# Shaping a minibinder against a pentapeptide repeat protein

The surface covered by this binder was a patch of loops on a pentapeptide repeat-containing protein from Cyanobacteriota. It offered tryptophan rings, several arginines, an aspartate and glycines.

Target sequence: MRANFRKAHLNQSVLRDANLTRAYLGDAHLEEADIRGATFKFAYLSQANLKGANLCGANLTDAKISEEQLAQAKTNWATILPSGKRRIW

Starting binder, a helical design of 90 residues: SHLSAEEKEKLKKAVRLLRRAAERLIKGATKSEVEGLMEKASSYGVKQAGEIVNDLKEVINEEGQSRERQVKKLKMFIEYLDEIMEALEQ

Predicted structure:
Amino acid sequence: MRANFRKAHLNQSVLRDANLTRAYLGDAHLEEADIRGATFKFAYLSQANLKGANLCGANLTDAKISEEQLAQAKTNWATILPSGKRRIW
Amino acid sequence: SHLSAEEKEKLKKAVRLLRRAAERLIKGATKSEVEGLMEKASSYGVKQAGEIVNDLKEVINEEGQSRERQVKKLKMFIEYLDEIMEALEQ
Repeated sequence: MRANFRKAHLNQSVLRDANLTRAYLGDAHLEEADIRGATFKFAYLSQANLKGANLCGANLTDAKISEEQLAQAKTNWATILPSGKRRIW
Repeated sequence: SHLSAEEKEKLKKAVRLLRRAAERLIKGATKSEVEGLMEKASSYGVKQAGEIVNDLKEVINEEGQSRERQVKKLKMFIEYLDEIMEALEQ
């Protein structure tokens, strides 16, 4: 089942460890949301506003999200990028 | 990121020390028992090593976590270190 959050107003919401696998989040408003540890595997995040959102520990494997969108959010060593890998220096 | 050969070797040494620290913590060592390893990893003067040390400290110092949750994070941290080592050996 695929949840539909297109254009949803989720600013400052708390979605820690949420299962958002394959969710539709296009154009969603997620400013300052606490989404630590959530899984976004195969989720559609195109044009979602992630400014200030906390993605530490989130799993973004195969998610549709741009580098620009990721740069707006907080990530850490535990965040899994769309490539399926963690950030390496 | 472009690291010199010297910086890569220092970072590899730091990663190996931090891996050992994480393994000891999984086995029940205290924070104080691994502090020497973390200090040595920071001492090589490579910025990336200091950042990784801080990441481990965040795992160790997280308030309110159960032992089980900490062990899970330490295992994830070892996977991260193995990925870094693999990248450095290319």

All structures and binding effects here were computed, not measured. Each round tested substitutions in the current lead, the best design up to that point.

## Round 1: F to W at position 77

The binder's F77, in helix 4, lay against the target's W77. Enlarging it to tryptophan was predicted to be harmful, and phenylalanine stayed. The binder could no longer be placed with confidence, perhaps because the larger ring did not fit.

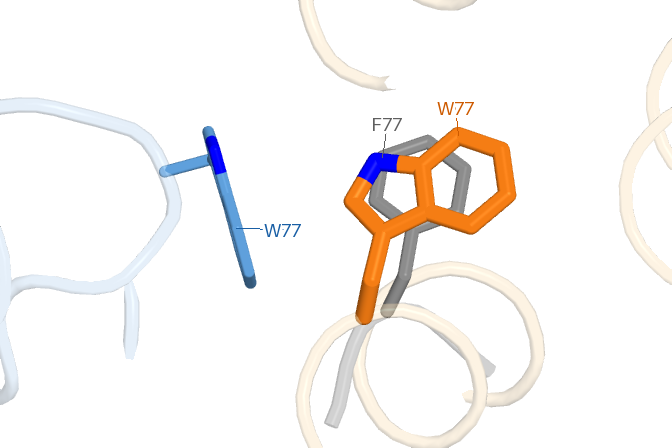
F to W at binder position 77 near target W77, with the old side chain gray, the new one orange and target residues blue. Here and below, any dashes link polar atoms that lie close in one sampled model; only those that persist from model to model count as bonds in the text.

## Round 2: Y to F at position 80

Y80, in helix 4, touched the target's W77, R86 and I88. With phenylalanine, the modelled interaction got weaker, so tyrosine was kept. No reliable binding arrangement emerged. The lost hydroxyl may have mattered, although tyrosine's packing contacts did not show why.

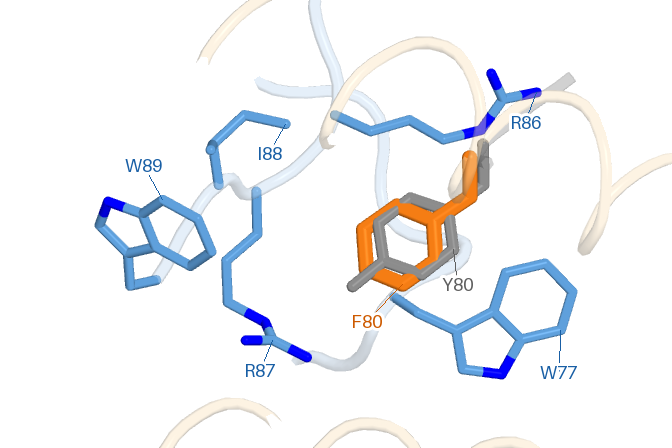
Y to F at position 80, with target W77, R86, R87, I88 and W89.

## Round 3: D to A at position 55, M to V at position 76

D55 in helix 3 and M76 in helix 4 both rested on the target's W77. Together, the substitutions were expected to enhance affinity, and both entered the current lead. Alanine and valine still touched that ring, and binder E58 gained a hydrogen bond to it. Smaller, nonpolar neighbors may have let the tryptophan settle better, but neither substitution could be credited alone.

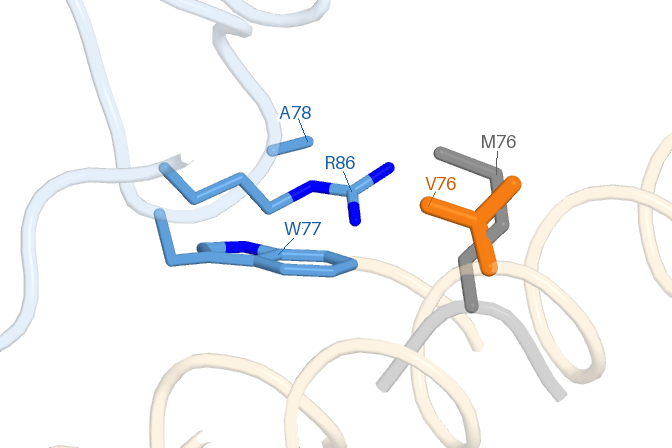
M to V at position 76, with target W77, A78 and R86.

## Round 4: E to D at position 62, K to L at position 73

The binder's loop residue E62 formed a salt bridge with target R16, while K73 in helix 4 held a like charge near that arginine. The pair was predicted to be harmless but no better, and was not kept. Aspartate made no lasting contact, and leucine only grazed target W77. Losing an attraction may have offset removing a repulsion.

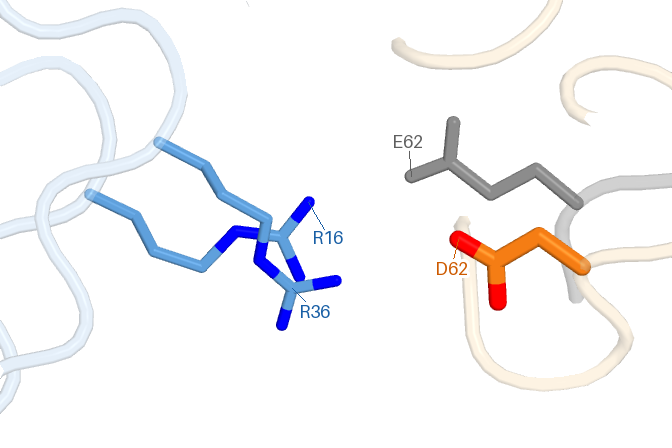
E to D at position 62, with target R16 and R36.

## Round 5: E to N at position 51

E51, in helix 3, was hydrogen-bonded to the target's W89. Asparagine left the modelled interaction about the same and was passed over. The shorter side chain had no stable partner, and binder I52 and I84 also lost touch with W89, suggesting that these contacts contributed little.

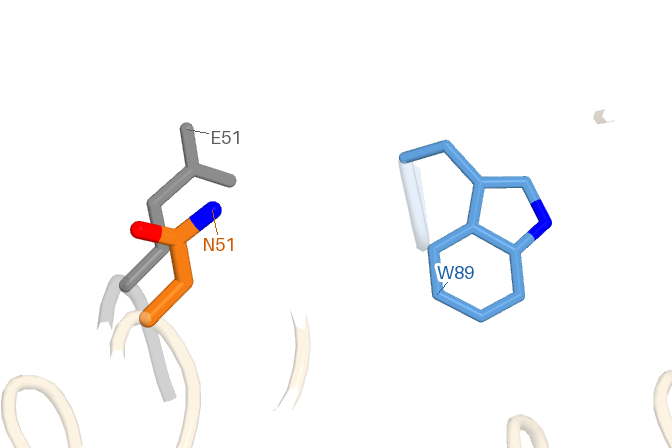
E to N at position 51, with target W89.

## Round 6: E to D at position 79

E79, in helix 4, made a salt bridge with the target's R86. Shortening it was expected to reduce affinity, so glutamate remained. Aspartate hardly reached the arginine: the same charge, one carbon closer to the backbone, was apparently not enough.

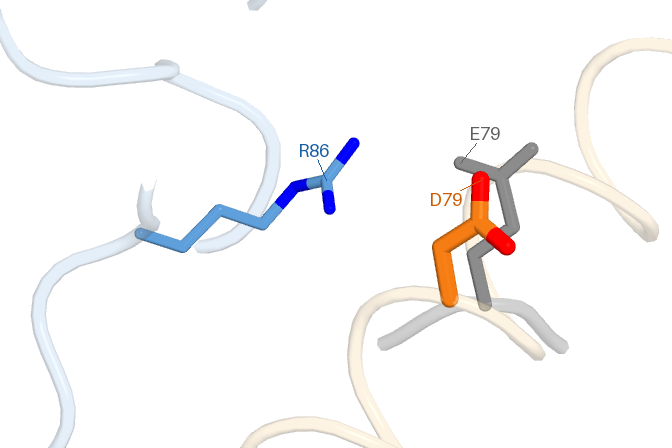
E to D at position 79, with target R86.

## Round 7: E to Q at position 51

Binder E51, still bonded to target W89, was now exchanged for its amide. No real change in affinity was predicted, and the current lead stood. Glutamine preserved the hydrogen bond, which evidently needed no negative charge.

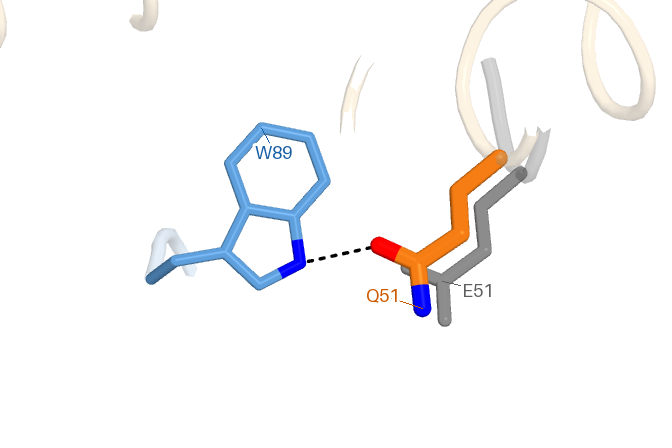
E to Q at position 51, with target W89.

## Round 8: Q to I at position 48, E to M at position 83

Q48 in helix 3 leaned on target W89, and E83 in helix 4 formed a salt bridge with target R86. The modelled interaction got much weaker, and both substitutions were dropped. The binder's position became uncertain. Removing the charge opposite R86 was a plausible cause, but isoleucine could have contributed too.

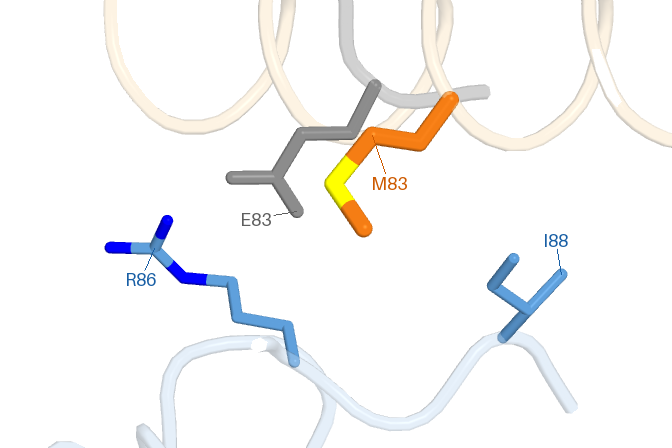
E to M at position 83, with target R86 and I88.

## Round 9: V to I at position 76, I to L at position 84

In helix 4, V76 touched target W77, and I84 touched target I88 and W89. These conservative substitutions were predicted to be harmful together and were discarded. The model gave no dependable placement. Side-chain shape may have mattered at either site.

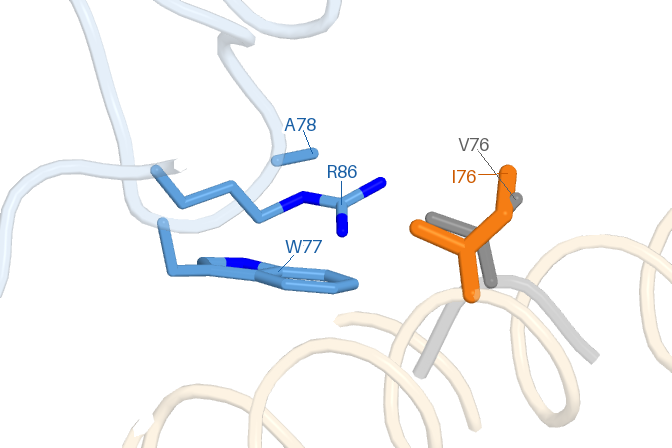
V to I at position 76, with target W77, A78 and R86.

## Round 10: E to V at position 83

This time binder E83, the salt-bridge partner of target R86, was changed alone. Valine was expected to reduce affinity and was rejected. The complex was again poorly defined, probably because a short hydrocarbon could not replace the charge pairing.

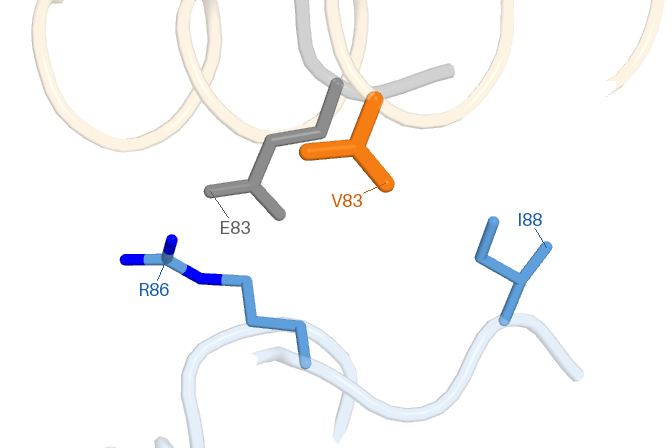
E to V at position 83, with target R86 and I88.

## Round 11: Q to K at position 48

Q48, in helix 3, lay against the target's W89. Lysine was predicted to be helpful and joined the current lead. It kept that contact and added a hydrogen bond to the backbone of target I88. Binder L88 now met W89, while binder I52 and I84 left it. Lysine's long chain probably suited the ring while delivering its amino group to the backbone.

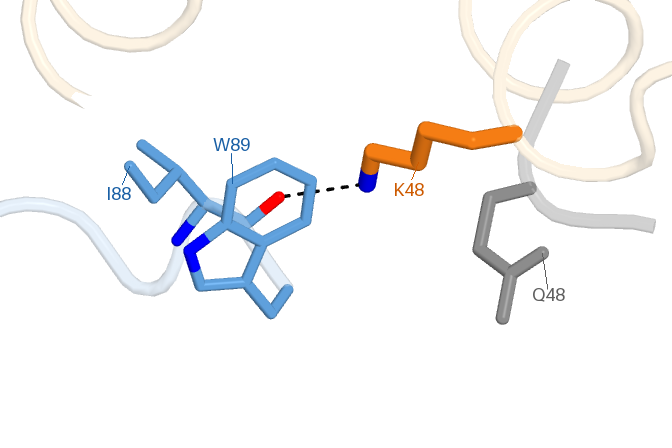
Q to K at position 48, with target I88 and W89.

## Round 12: S to M at position 1

S1, in the binder's N-terminal loop, touched target W89. The modelled interaction was essentially unchanged with methionine, so serine stayed. Methionine touched the same ring, and extra hydrophobic surface at a presumably mobile terminus seemed to add little.

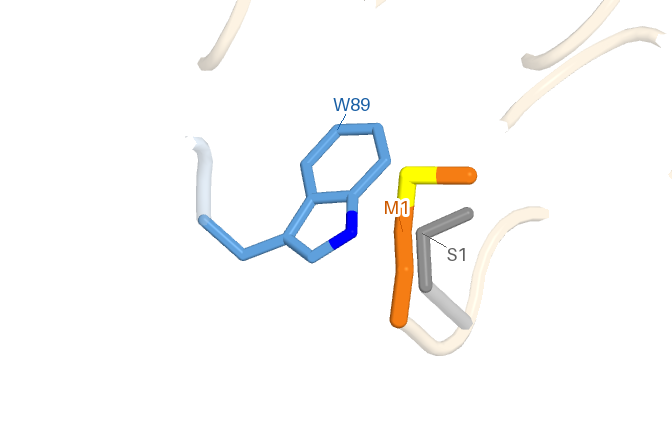
S to M at position 1, with target W89.

## Round 13: F to V at position 77

The binder's F77, still against the target's W77, was made smaller. Valine was predicted to be harmful and was not adopted. It still reached the tryptophan, but probably covered less of it. With round 1, this suggested that phenylalanine fitted better than a larger or smaller side chain.

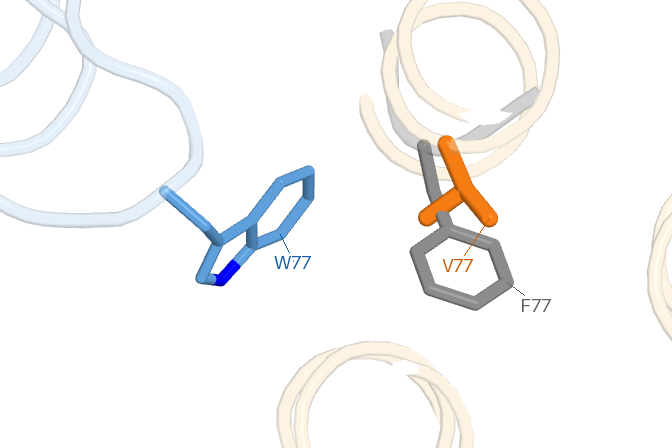
F to V at binder position 77, with target W77.

## Round 14: K to W at position 73

K73, in helix 4, still placed a positive charge near target R16. With tryptophan, the modelled interaction got stronger, and this design became the current lead. The ring settled on target G37 and G57, and binder E58 gained a hydrogen bond to target N76. Glycines leave backbone exposed for a flat ring to cover. That packing probably mattered beyond relieving repulsion, since leucine also removed the charge without a predicted gain, though alongside another substitution.

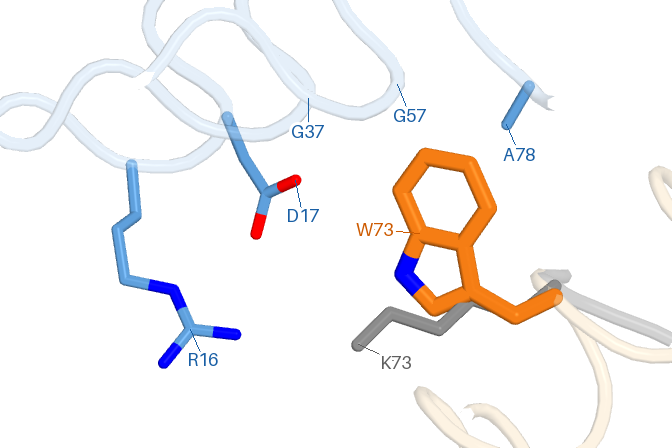
K to W at position 73, with target R16, D17, G37, G57 and A78.

## Round 15: E to Y at position 83

Binder E83 remained paired with target R86. Tyrosine was expected to reduce affinity sharply, and glutamate was retained. The ring lay against target R86 and I88, but the salt bridge was gone and binder Y80 lost contact with I88. Every replacement tried here removed the negative charge, the likeliest common explanation.

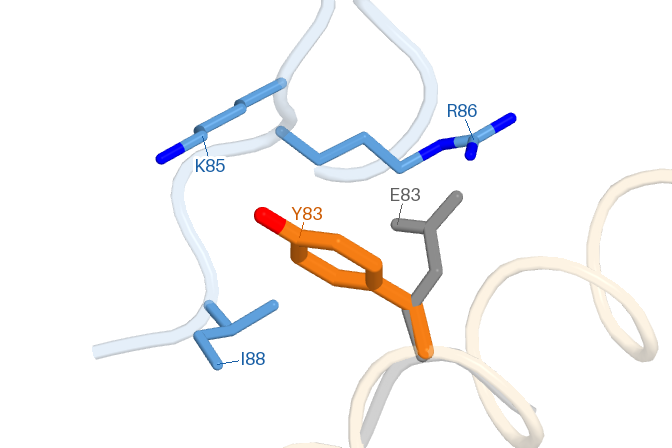
E to Y at position 83, with target K85, R86 and I88.

## Round 16: A to L at position 55, F to W at position 77

Binder A55 and F77 both bordered the target's W77. Enlarging them together was predicted to be very harmful, and neither change was kept. Both still touched the ring, and binder E83 gained packing against target R86, but binder E58 lost its hydrogen bonds to target N76 and W77. Crowding was a likely cause, consistent with round 1, though leucine's share was unknown.

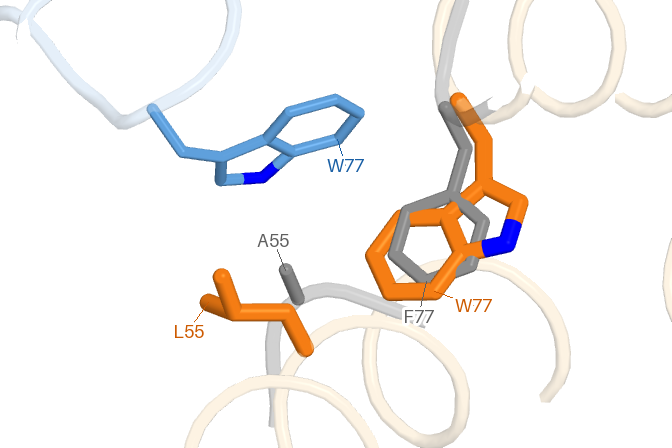
A to L at position 55 and F to W at position 77, with target W77.

## Round 17: R to K at position 69

R69, in helix 4, formed a salt bridge with target D17 while sitting near the like-charged R16. Lysine was predicted to be neutral and was not carried forward. It kept the bridge and no longer approached R16, so either positive residue seemed adequate.

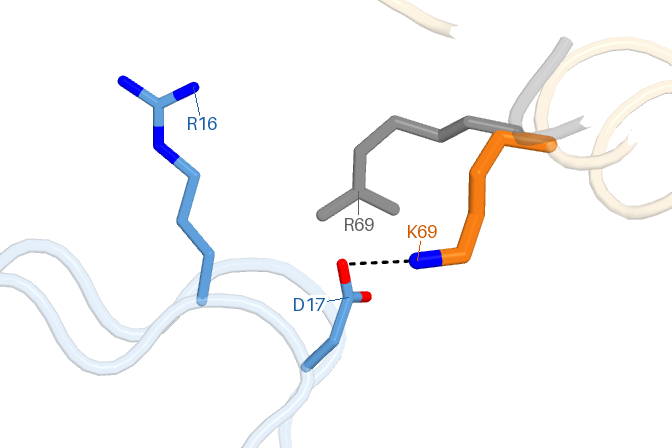
R to K at position 69, with target R16 and D17.

## The resulting design

The best design came from round 14 and carried Q to K at position 48, D to A at position 55, K to W at position 73 and M to V at position 76. Its modelled interaction was far stronger than the starting design's, and its interface was predicted with confidence.

Final sequence: SHLSAEEKEKLKKAVRLLRRAAERLIKGATKSEVEGLMEKASSYGVKKAGEIVNALKEVINEEGQSRERQVKWLKVFIEYLDEIMEALEQ

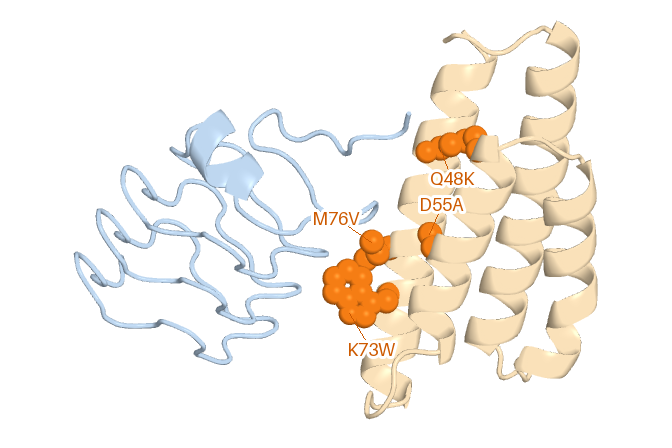
The final complex, with the target pale blue, the binder pale orange and side chains that differ from the start as orange spheres.

## What this target wants from a binder

The predictions favored a close-fitting cradle for target W77, built from binder A55, V59, V76, F77 and Y80, with E58 hydrogen-bonding to target N76 and W77. They also favored a broad ring at binder position 73 over target G37 and G57, and lysine at 48, reaching past target W89 to the I88 backbone.

Charge pairs completed the modelled interface: binder E79 and E83 with target R86, E62 with target R16 and R36, and R69 and K72 with target D17. Binder positions 1 and 51 tolerated the changes tried.

The predictions argued against resizing binder F77, removing the hydroxyl of Y80, shortening E79 or replacing E83 with an uncharged residue. Extra bulk at 55 or 76 was also suspect, though tested only in combination.